Student: The target is bacteriophage lambda head decoration protein D, from Lysinibacillus.

Target sequence: MPITNYPDYMQPAGKAGQLSSYQEYLADTYAVEAIVPFGAAVQLNAAGTAIKQIATGGAVIGIALAQNIHDWVEKKDDQNYPVGEPAAIVKRGRIFVVAGGDVINGQAVKVDPATQKFTIDGEVAINGAVFKANATANQLVEIEINLP

Starting minibinder: SIIIILKIIVDYYQRRMNFIQILIQKNKGKKGGKKLIKKLKKEQKKLKKKQKKPWKIYQKLLKQ

This is the structural model for those sequences.
Amino acid sequence: MPITNYPDYMQPAGKAGQLSSYQEYLADTYAVEAIVPFGAAVQLNAAGTAIKQIATGGAVIGIALAQNIHDWVEKKDDQNYPVGEPAAIVKRGRIFVVAGGDVINGQAVKVDPATQKFTIDGEVAINGAVFKANATANQLVEIEINLP
Amino acid sequence: SIIIILKIIVDYYQRRMNFIQILIQKNKGKKGGKKLIKKLKKEQKKLKKKQKKPWKIYQKLLKQ
Repeated sequence: MPITNYPDYMQPAGKAGQLSSYQEYLADTYAVEAIVPFGAAVQLNAAGTAIKQIATGGAVIGIALAQNIHDWVEKKDDQNYPVGEPAAIVKRGRIFVVAGGDVINGQAVKVDPATQKFTIDGEVAINGAVFKANATANQLVEIEINLP
Repeated sequence: SIIIILKIIVDYYQRRMNFIQILIQKNKGKKGGKKLIKKLKKEQKKLKKKQKKPWKIYQKLLKQ
């Protein structure tokens, strides 16, 4: 049986917050003060002690890394870090996120706090981040980030 | 300090779980991948269990 759709076969269905490359990435561990979806852009709280989803006026410190560890929790929440758990936050590397509109490879990455999706025209810039593929609204798209 | 050591331990387990997550992703849809993914998820669960106590102690000490 011939393979007629190489991109679908070679790139299995993923989800927001999955790394697109494992060779070089950096993630730090943070406490969450509110539920953080996988693939969300996050900021520190005012005390610098925990993270929350990005809001208007905030500074993005990284992207929430997707995990399968929720398969053993009673609720089977495969989408979120719950409050009080350690969250892995990717600061450097390549990661899939949800596009909030048309984006083109090489364009600077922003996030829209109202939708929590990644765009070229959102209110909050992710310093130094670039889209690594073309995409349209609600598609997964690879970004490259290099935050401190 | 004990706070720094606990964070190192938490980060160690987290990095191991992150690597296993990458391996799980790479094996989705491959022949024989379901069996390997099951083993990888079991190992990831063991690491999460080992992380829980150092994490709870670390959080308690930060709040003092």

Tutor: Every structure and outcome here is computed rather than measured, so all statements about binding are predictions.

Student: The first round changes the binder's Q to S at position 21, Q to D at 25 and W to F at 55. What happens?

Tutor: In the first helix, Q21 lies against target Q67 and N68, and Q25 against target Q18. In the second, W55 covers target A31, E85 and P86 and hydrogen-bonds to the G84 backbone. The set is computed to be favorable and becomes the best design so far. S21 gains a hydrogen bond to Q67, D25 gains one to N68, and F55 keeps the packing without the backbone bond. Short polar groups may suit that amide-bearing target loop, though no substitution is isolated.

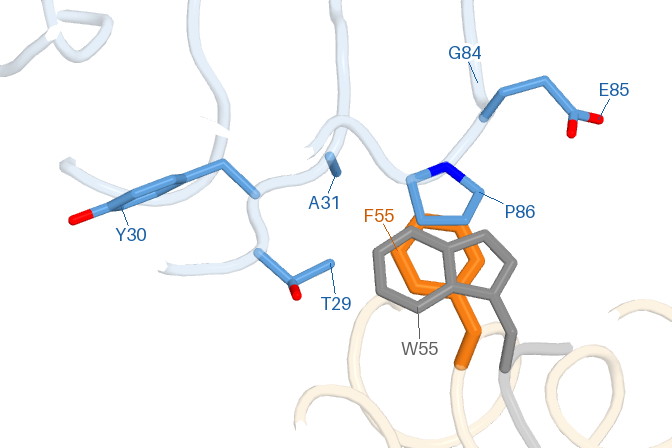
W to F at position 55 near target A31, E85 and P86, with the old side chain gray, the new one orange and target residues blue. Throughout, dashed lines are the polar contacts of just the one model drawn; only those that persist from model to model count as bonds in the text.

Student: What about D to E at position 25 with Q to K at 44?

Tutor: D25 bonds to target N68, while Q44, in the second helix, touches target I69 and bonds to W72. The modelled interaction gets weaker. K44 bonds to Q67 and N68, but E25 only grazes N68 and binder S21 loses its hold there. The longer side chains may disturb that polar network.

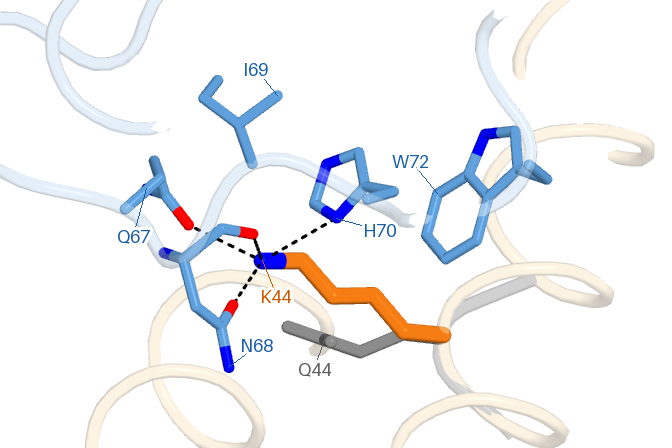
Q to K at position 44, with target Q67, N68, I69 and W72.

Student: And D to F at position 11 with F to N at 55?

Tutor: D11, in the first helix, hydrogen-bonds to the side chain and backbone of target T29, close to the like-charged D28. F55 covers target A31, E85 and P86. The pair is predicted to be deleterious, and the binder shifts. F11 meets T29, Y30 and P86, while N55 only bonds to the G84 backbone. Losing either the T29 bonds or the ring's packing could be responsible.

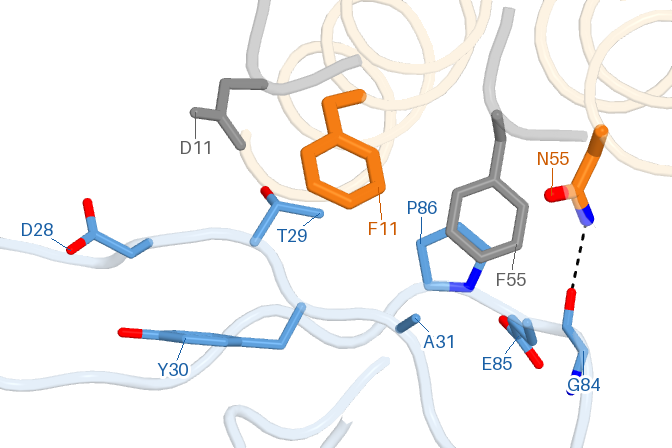
D to F at position 11 and F to N at 55, with target T29, G84 and P86.

Student: Suppose we change K to M at position 26, K to L at 41 and Q to I at 44.

Tutor: K26 rests on target D8 and Y9, K41 on target W72, and Q44 contacts I69 and W72. This is predicted to be neutral, so it is not kept. M26 moves to P7 and Y22, L41 stays on W72, and I44 just brushes I69. These sites seem to tolerate nonpolar groups without rewarding them.

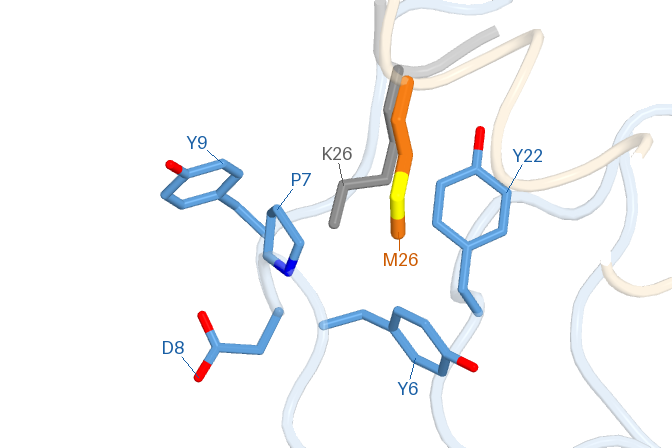
K to M at position 26, with target P7, D8, Y9 and Y22.

Student: How about K to R at positions 26 and 48, with Q to N at 59?

Tutor: K26 touches target D8 and Y9, K48 touches target I69 and forms a salt bridge with E85, and Q59 rests on target A31. The modelled interaction is essentially unchanged, and nothing carries forward. R48 adds a bridge to E74, R26 meets Y22, and N59 scarcely reaches A31. An exposed salt bridge may add little because water competes for the charges.

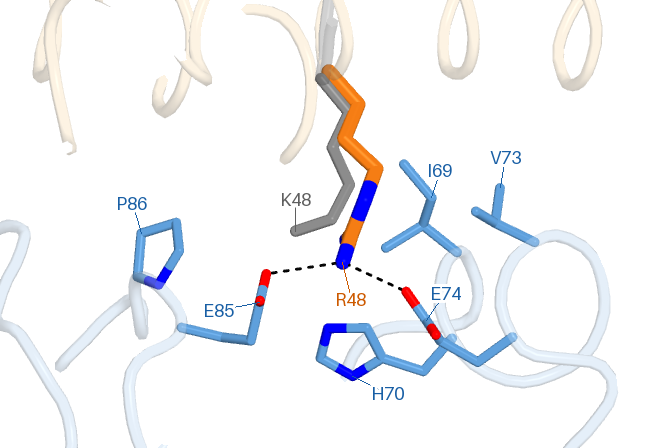
K to R at position 48, with target I69, E74 and E85.

Student: What follows from D to E at position 11, N to H at 18 and K to R at 45?

Tutor: D11 bonds to target T29, N18 lies on target L65 and bonds to Q67, and K45 leans on target W72. The calculation disfavors the set. E11 loses the T29 bonds, R45 hardly meets W72, and H18 bonds to Y25 instead of Q67. Binder S21 also releases Q67, so the lost hydrogen bonds are a plausible cause.

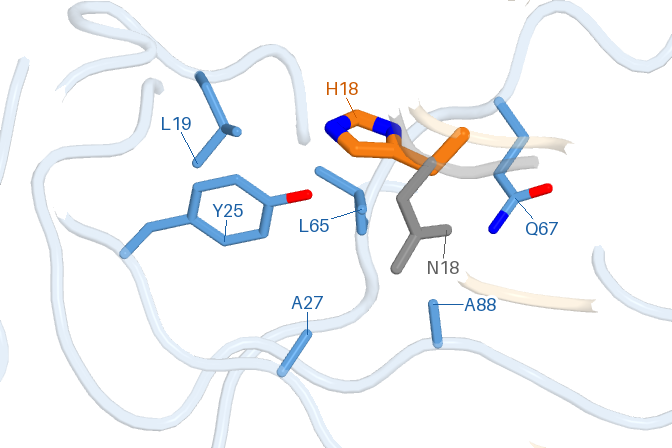
N to H at position 18, with target Y25, L65 and Q67.

Student: Take Q to K at position 14, M to V at 17 and N to L at 18.

Tutor: Q14 sits on target T29 and A88, M17 grazes target Q67 and I69, and N18 contacts L65 and Q67. This is computed to be strongly unfavorable. The binder has no reliable placement, so new contacts cannot be read. Leucine cannot supply asparagine's hydrogen bond and valine is a poorer helix former than methionine, but these are only possible causes.

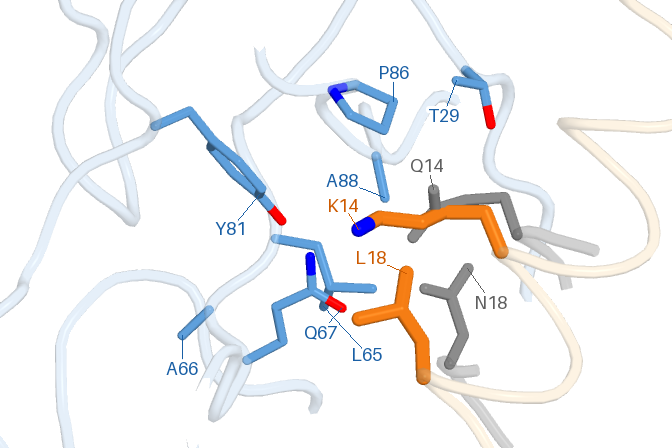
N to L at position 18 and Q to K at 14, with target T29, L65, Q67 and A88.

Student: What if K to M at position 26 and K to L at 41 join K to R at 48?

Tutor: These lysines touch target D8 and Y9, W72, and I69 and E85, respectively. The combination is predicted to be neutral and is set aside. M26 meets Y22, L41 meets D71 and W72, and R48 keeps the E85 bridge but leaves I69. Lysine itself appears dispensable at all three sites.

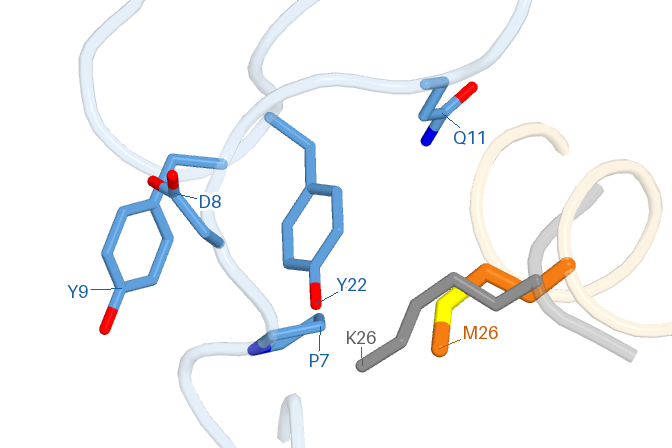
K to M at position 26, with target P7, D8, Y9 and Y22.

Student: And Q to R at both positions 44 and 51?

Tutor: Q44 contacts target I69 and W72, and Q51 rests on target P86. The modelled interaction weakens. R51 stays on P86, while R44 bonds to Q67 and the N68 backbone. As with lysine at 44, binder S21 stops packing on N68 and binder K48 leaves I69, suggesting that a long side chain here displaces its neighbors.

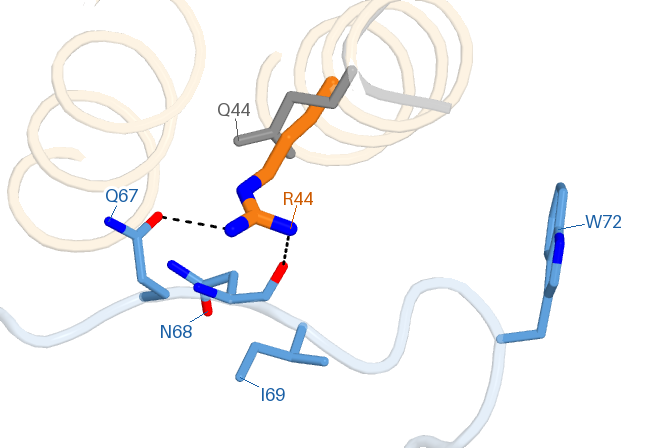
Q to R at position 44, with target Q67, N68, I69 and W72.

Student: How do M to I at position 17, K to Q at 41 and K to R at 45 fare?

Tutor: M17 skims target Q67 and I69, and both lysines lean on target W72. The set is predicted to be beneficial and is now the best design so far. I17 skims Q67, Q41 stays on W72, and R45 has no stable partner. The contacts do not explain the gain.

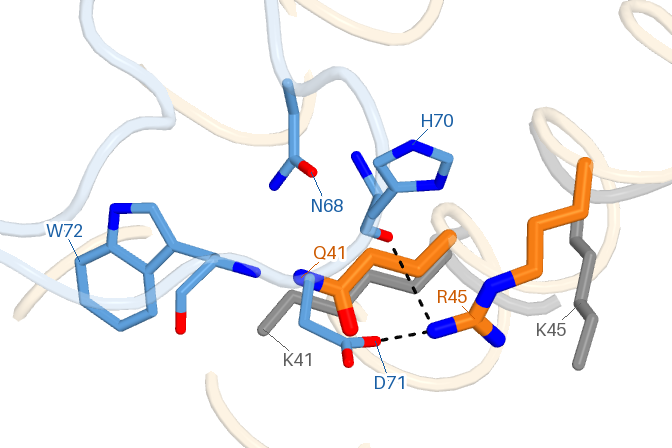
K to R at position 45 and K to Q at 41, with target D71 and W72.

Student: Next come Q to F at position 44 and K to R at 48.

Tutor: In the updated design, Q44 lightly touches target Q67 and N68, and K48 rests on target I69. The pair is computed to be unfavorable. F44 takes over I69 and R48 bridges to E85, but binder S21 loses its Q67 bond and binder Q41 leaves W72. Arginine at 48 appears in neutral rounds, so the bulky ring is the likelier cause.

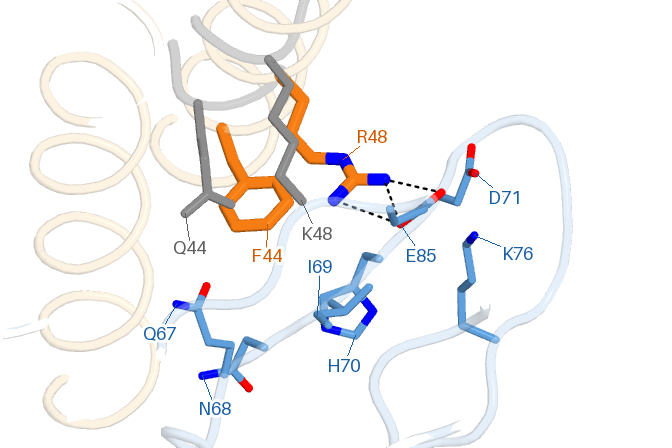
K to R at position 48 and Q to F at 44, with target Q67, I69 and E85.

Student: What about R to P at position 15 with K to Y at 63?

Tutor: R15, in the middle of the first helix, has no lasting target contact, and K63 touches target T49. The modelled interaction gets much weaker. P15 also lacks a partner, Y63 only brushes target residues around E33 and T49, and binder Q14 leaves A88. Proline has no backbone NH and may distort the helix carrying D11, Q14 and N18.

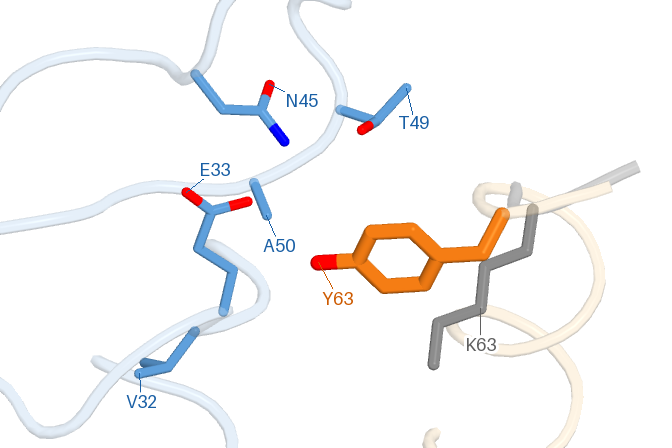
K to Y at position 63 near target E33, N45 and T49, with the old binder superimposed on the new pose.

Student: Consider D to S at position 11, Q to R at 41 and F to M at 55.

Tutor: D11 bonds to target T29, Q41 touches target W72, and F55 covers target Y30, A31, E85 and P86. The calculation strongly disfavors this. S11 scarcely reaches T29, R41 stays on W72, and M55 retains only A31 and P86. Serine may be too short for the T29 bonds, and flexible methionine may replace a flat ring poorly.

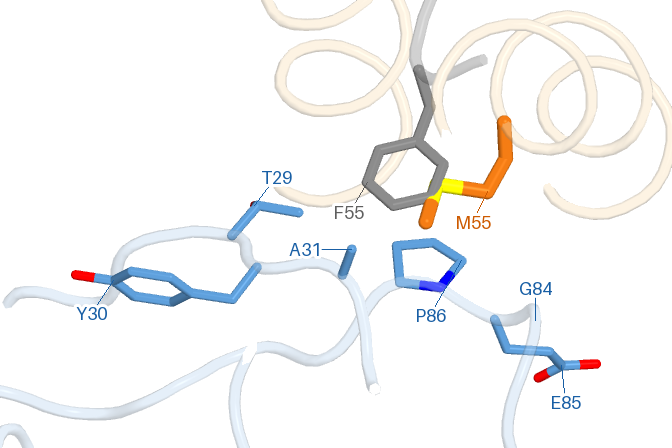
F to M at position 55, with target Y30, A31, E85 and P86.

Student: And K to F at position 7, K to E at 28 and F to R at 55?

Tutor: K7 grazes target D28 and T29, the binder's loop residue K28 sits near the like-charged target K15, and F55 covers its usual patch. The set is predicted to be strongly deleterious, and the binder changes position. F7 meets T29, E28 has no stable partner, and R55 bridges to E85 but abandons Y30 and A31. Better charge matching apparently does not make up for the disturbed packing.

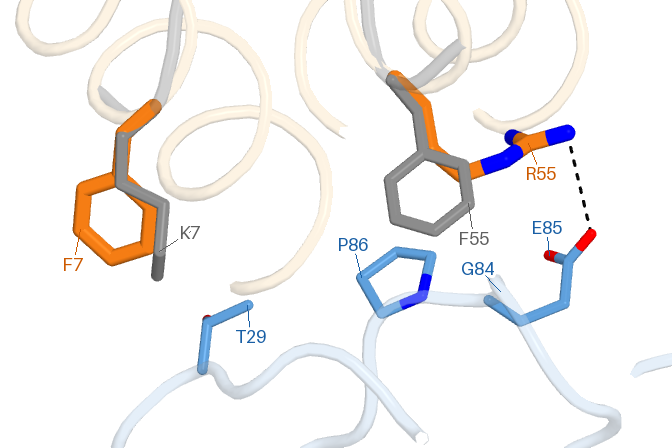
F to R at position 55 and K to F at 7 near target T29, E85 and P86, with the old binder superimposed on the new pose.

Student: What do I to V at position 22, K to P at 26 and F to Y at 55 do?

Tutor: Binder I22 and K26 both touch target Y22, with K26 also hydrogen-bonding to it, and F55 covers the A31 and P86 patch. The result is computed to be highly unfavorable, with no trustworthy docked arrangement. Methionine and arginine are tolerated at 26, so proline may be disrupting the helix, though valine or tyrosine could contribute.

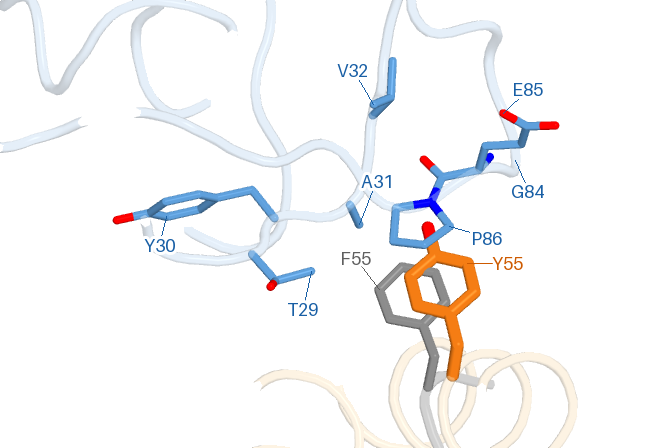
F to Y at position 55, with target Y30, A31, E85 and P86.

Student: How about D to E at position 11, N to F at 18 and S to L at 21?

Tutor: D11 bonds to target T29, N18 and S21 both bond to target Q67, and S21 also bonds to the N68 backbone. The modelled interaction becomes far weaker, and the pose moves. E11 keeps the T29 bonds, F18 spreads over target L19, Y22, Y25 and L65, and L21 lies on Q67 and N68. The added nonpolar contact probably cannot repay the hydrogen bonds lost at that loop.

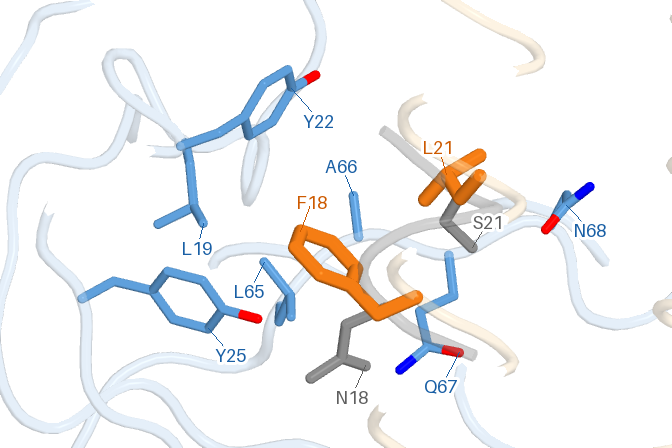
N to F at position 18 and S to L at 21, with target Y25, L65, Q67 and N68.

Student: Suppose we change I to Y at position 37, Q to Y at 44 and F to N at 55.

Tutor: I37 has no regular target partner, Q44 skims target Q67 and N68, and F55 covers target Y30, A31, E85 and P86. This is disfavored by the calculation. Y37 finds no partner either, Y44 bonds to Q67 and the N68 backbone, and N55 keeps P86 and bonds to the G84 backbone. Bulk at 44 and loss of the ring at 55 are both plausible costs.

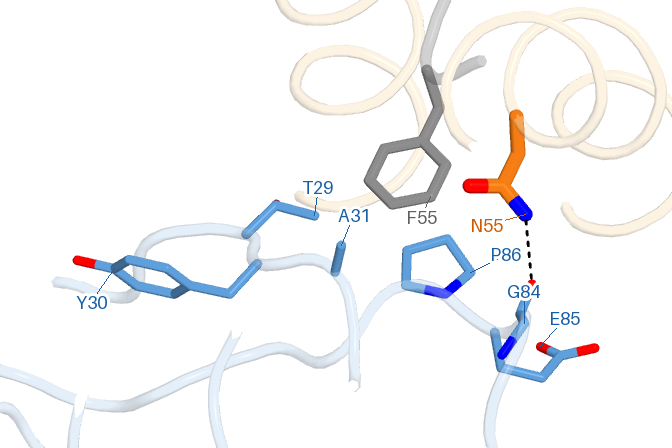
F to N at position 55, with target A31, G84, E85 and P86.

Student: And I to M at position 8 with Y to W at 58?

Tutor: Neither old residue has a persistent target contact. The pair is predicted to be beneficial and is kept. M8 still has no partner, and W58 just grazes target T29 and A31. Elsewhere, binder K7 gains a salt bridge to target D28, I22 reaches L19 and F55 reaches G84, while S21 loses its N68 backbone bond. The gain may come indirectly, from how the helices settle.

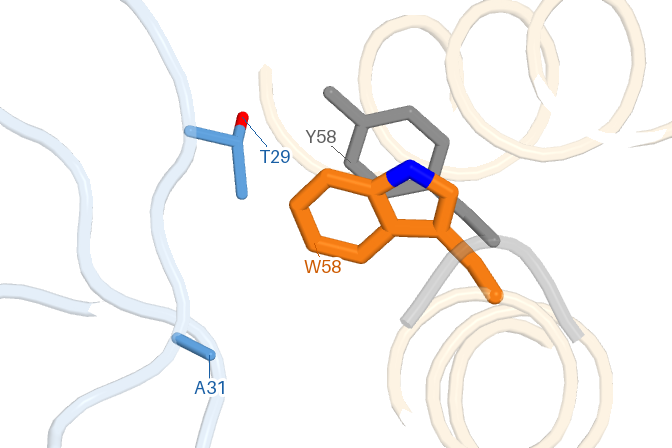
Y to W at position 58, with target T29 and A31.

Student: Which design is best overall?

Tutor: That one, which carries M8, I17, S21, D25, Q41, R45, F55 and W58. Its modelled interaction is much stronger than the starting design's, and its interface is predicted with confidence.

Best design: SIIIILKMIVDYYQRRINFISILIDKNKGKKGGKKLIKKLQKEQRKLKKKQKKPFKIWQKLLKQ

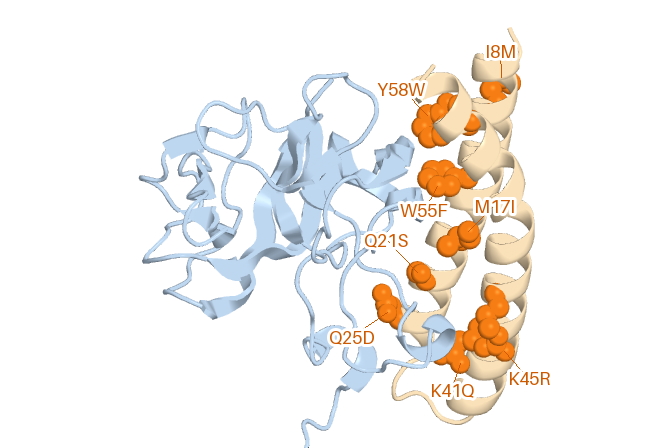
The whole final complex, with the target pale blue, the binder pale orange and side chains that differ from the start as orange spheres.

Student: So what does this target want from a binder?

Tutor: In the first helix, the predictions favor aspartate at 11 bonding to target T29, glutamine at 14 over T29 and A88, and small polar residues at 18 and 21 bonding to Q67. Lysine at 7 pairs with target D28, and isoleucine at 22 lies against target L19, Y22 and Y25. In the second helix, they favor phenylalanine at 55 across target A31, G84, E85 and P86, flanked by glutamines at 51 and 59, with long side chains at 45 and 48 against W72.

They disfavor proline in the first helix, large nonpolar groups at 18 and 21, long basic or aromatic residues at 44, and giving up the ring at 55 for a salt bridge or hydrogen bond. Since the substitutions always come in groups, these preferences remain inferences.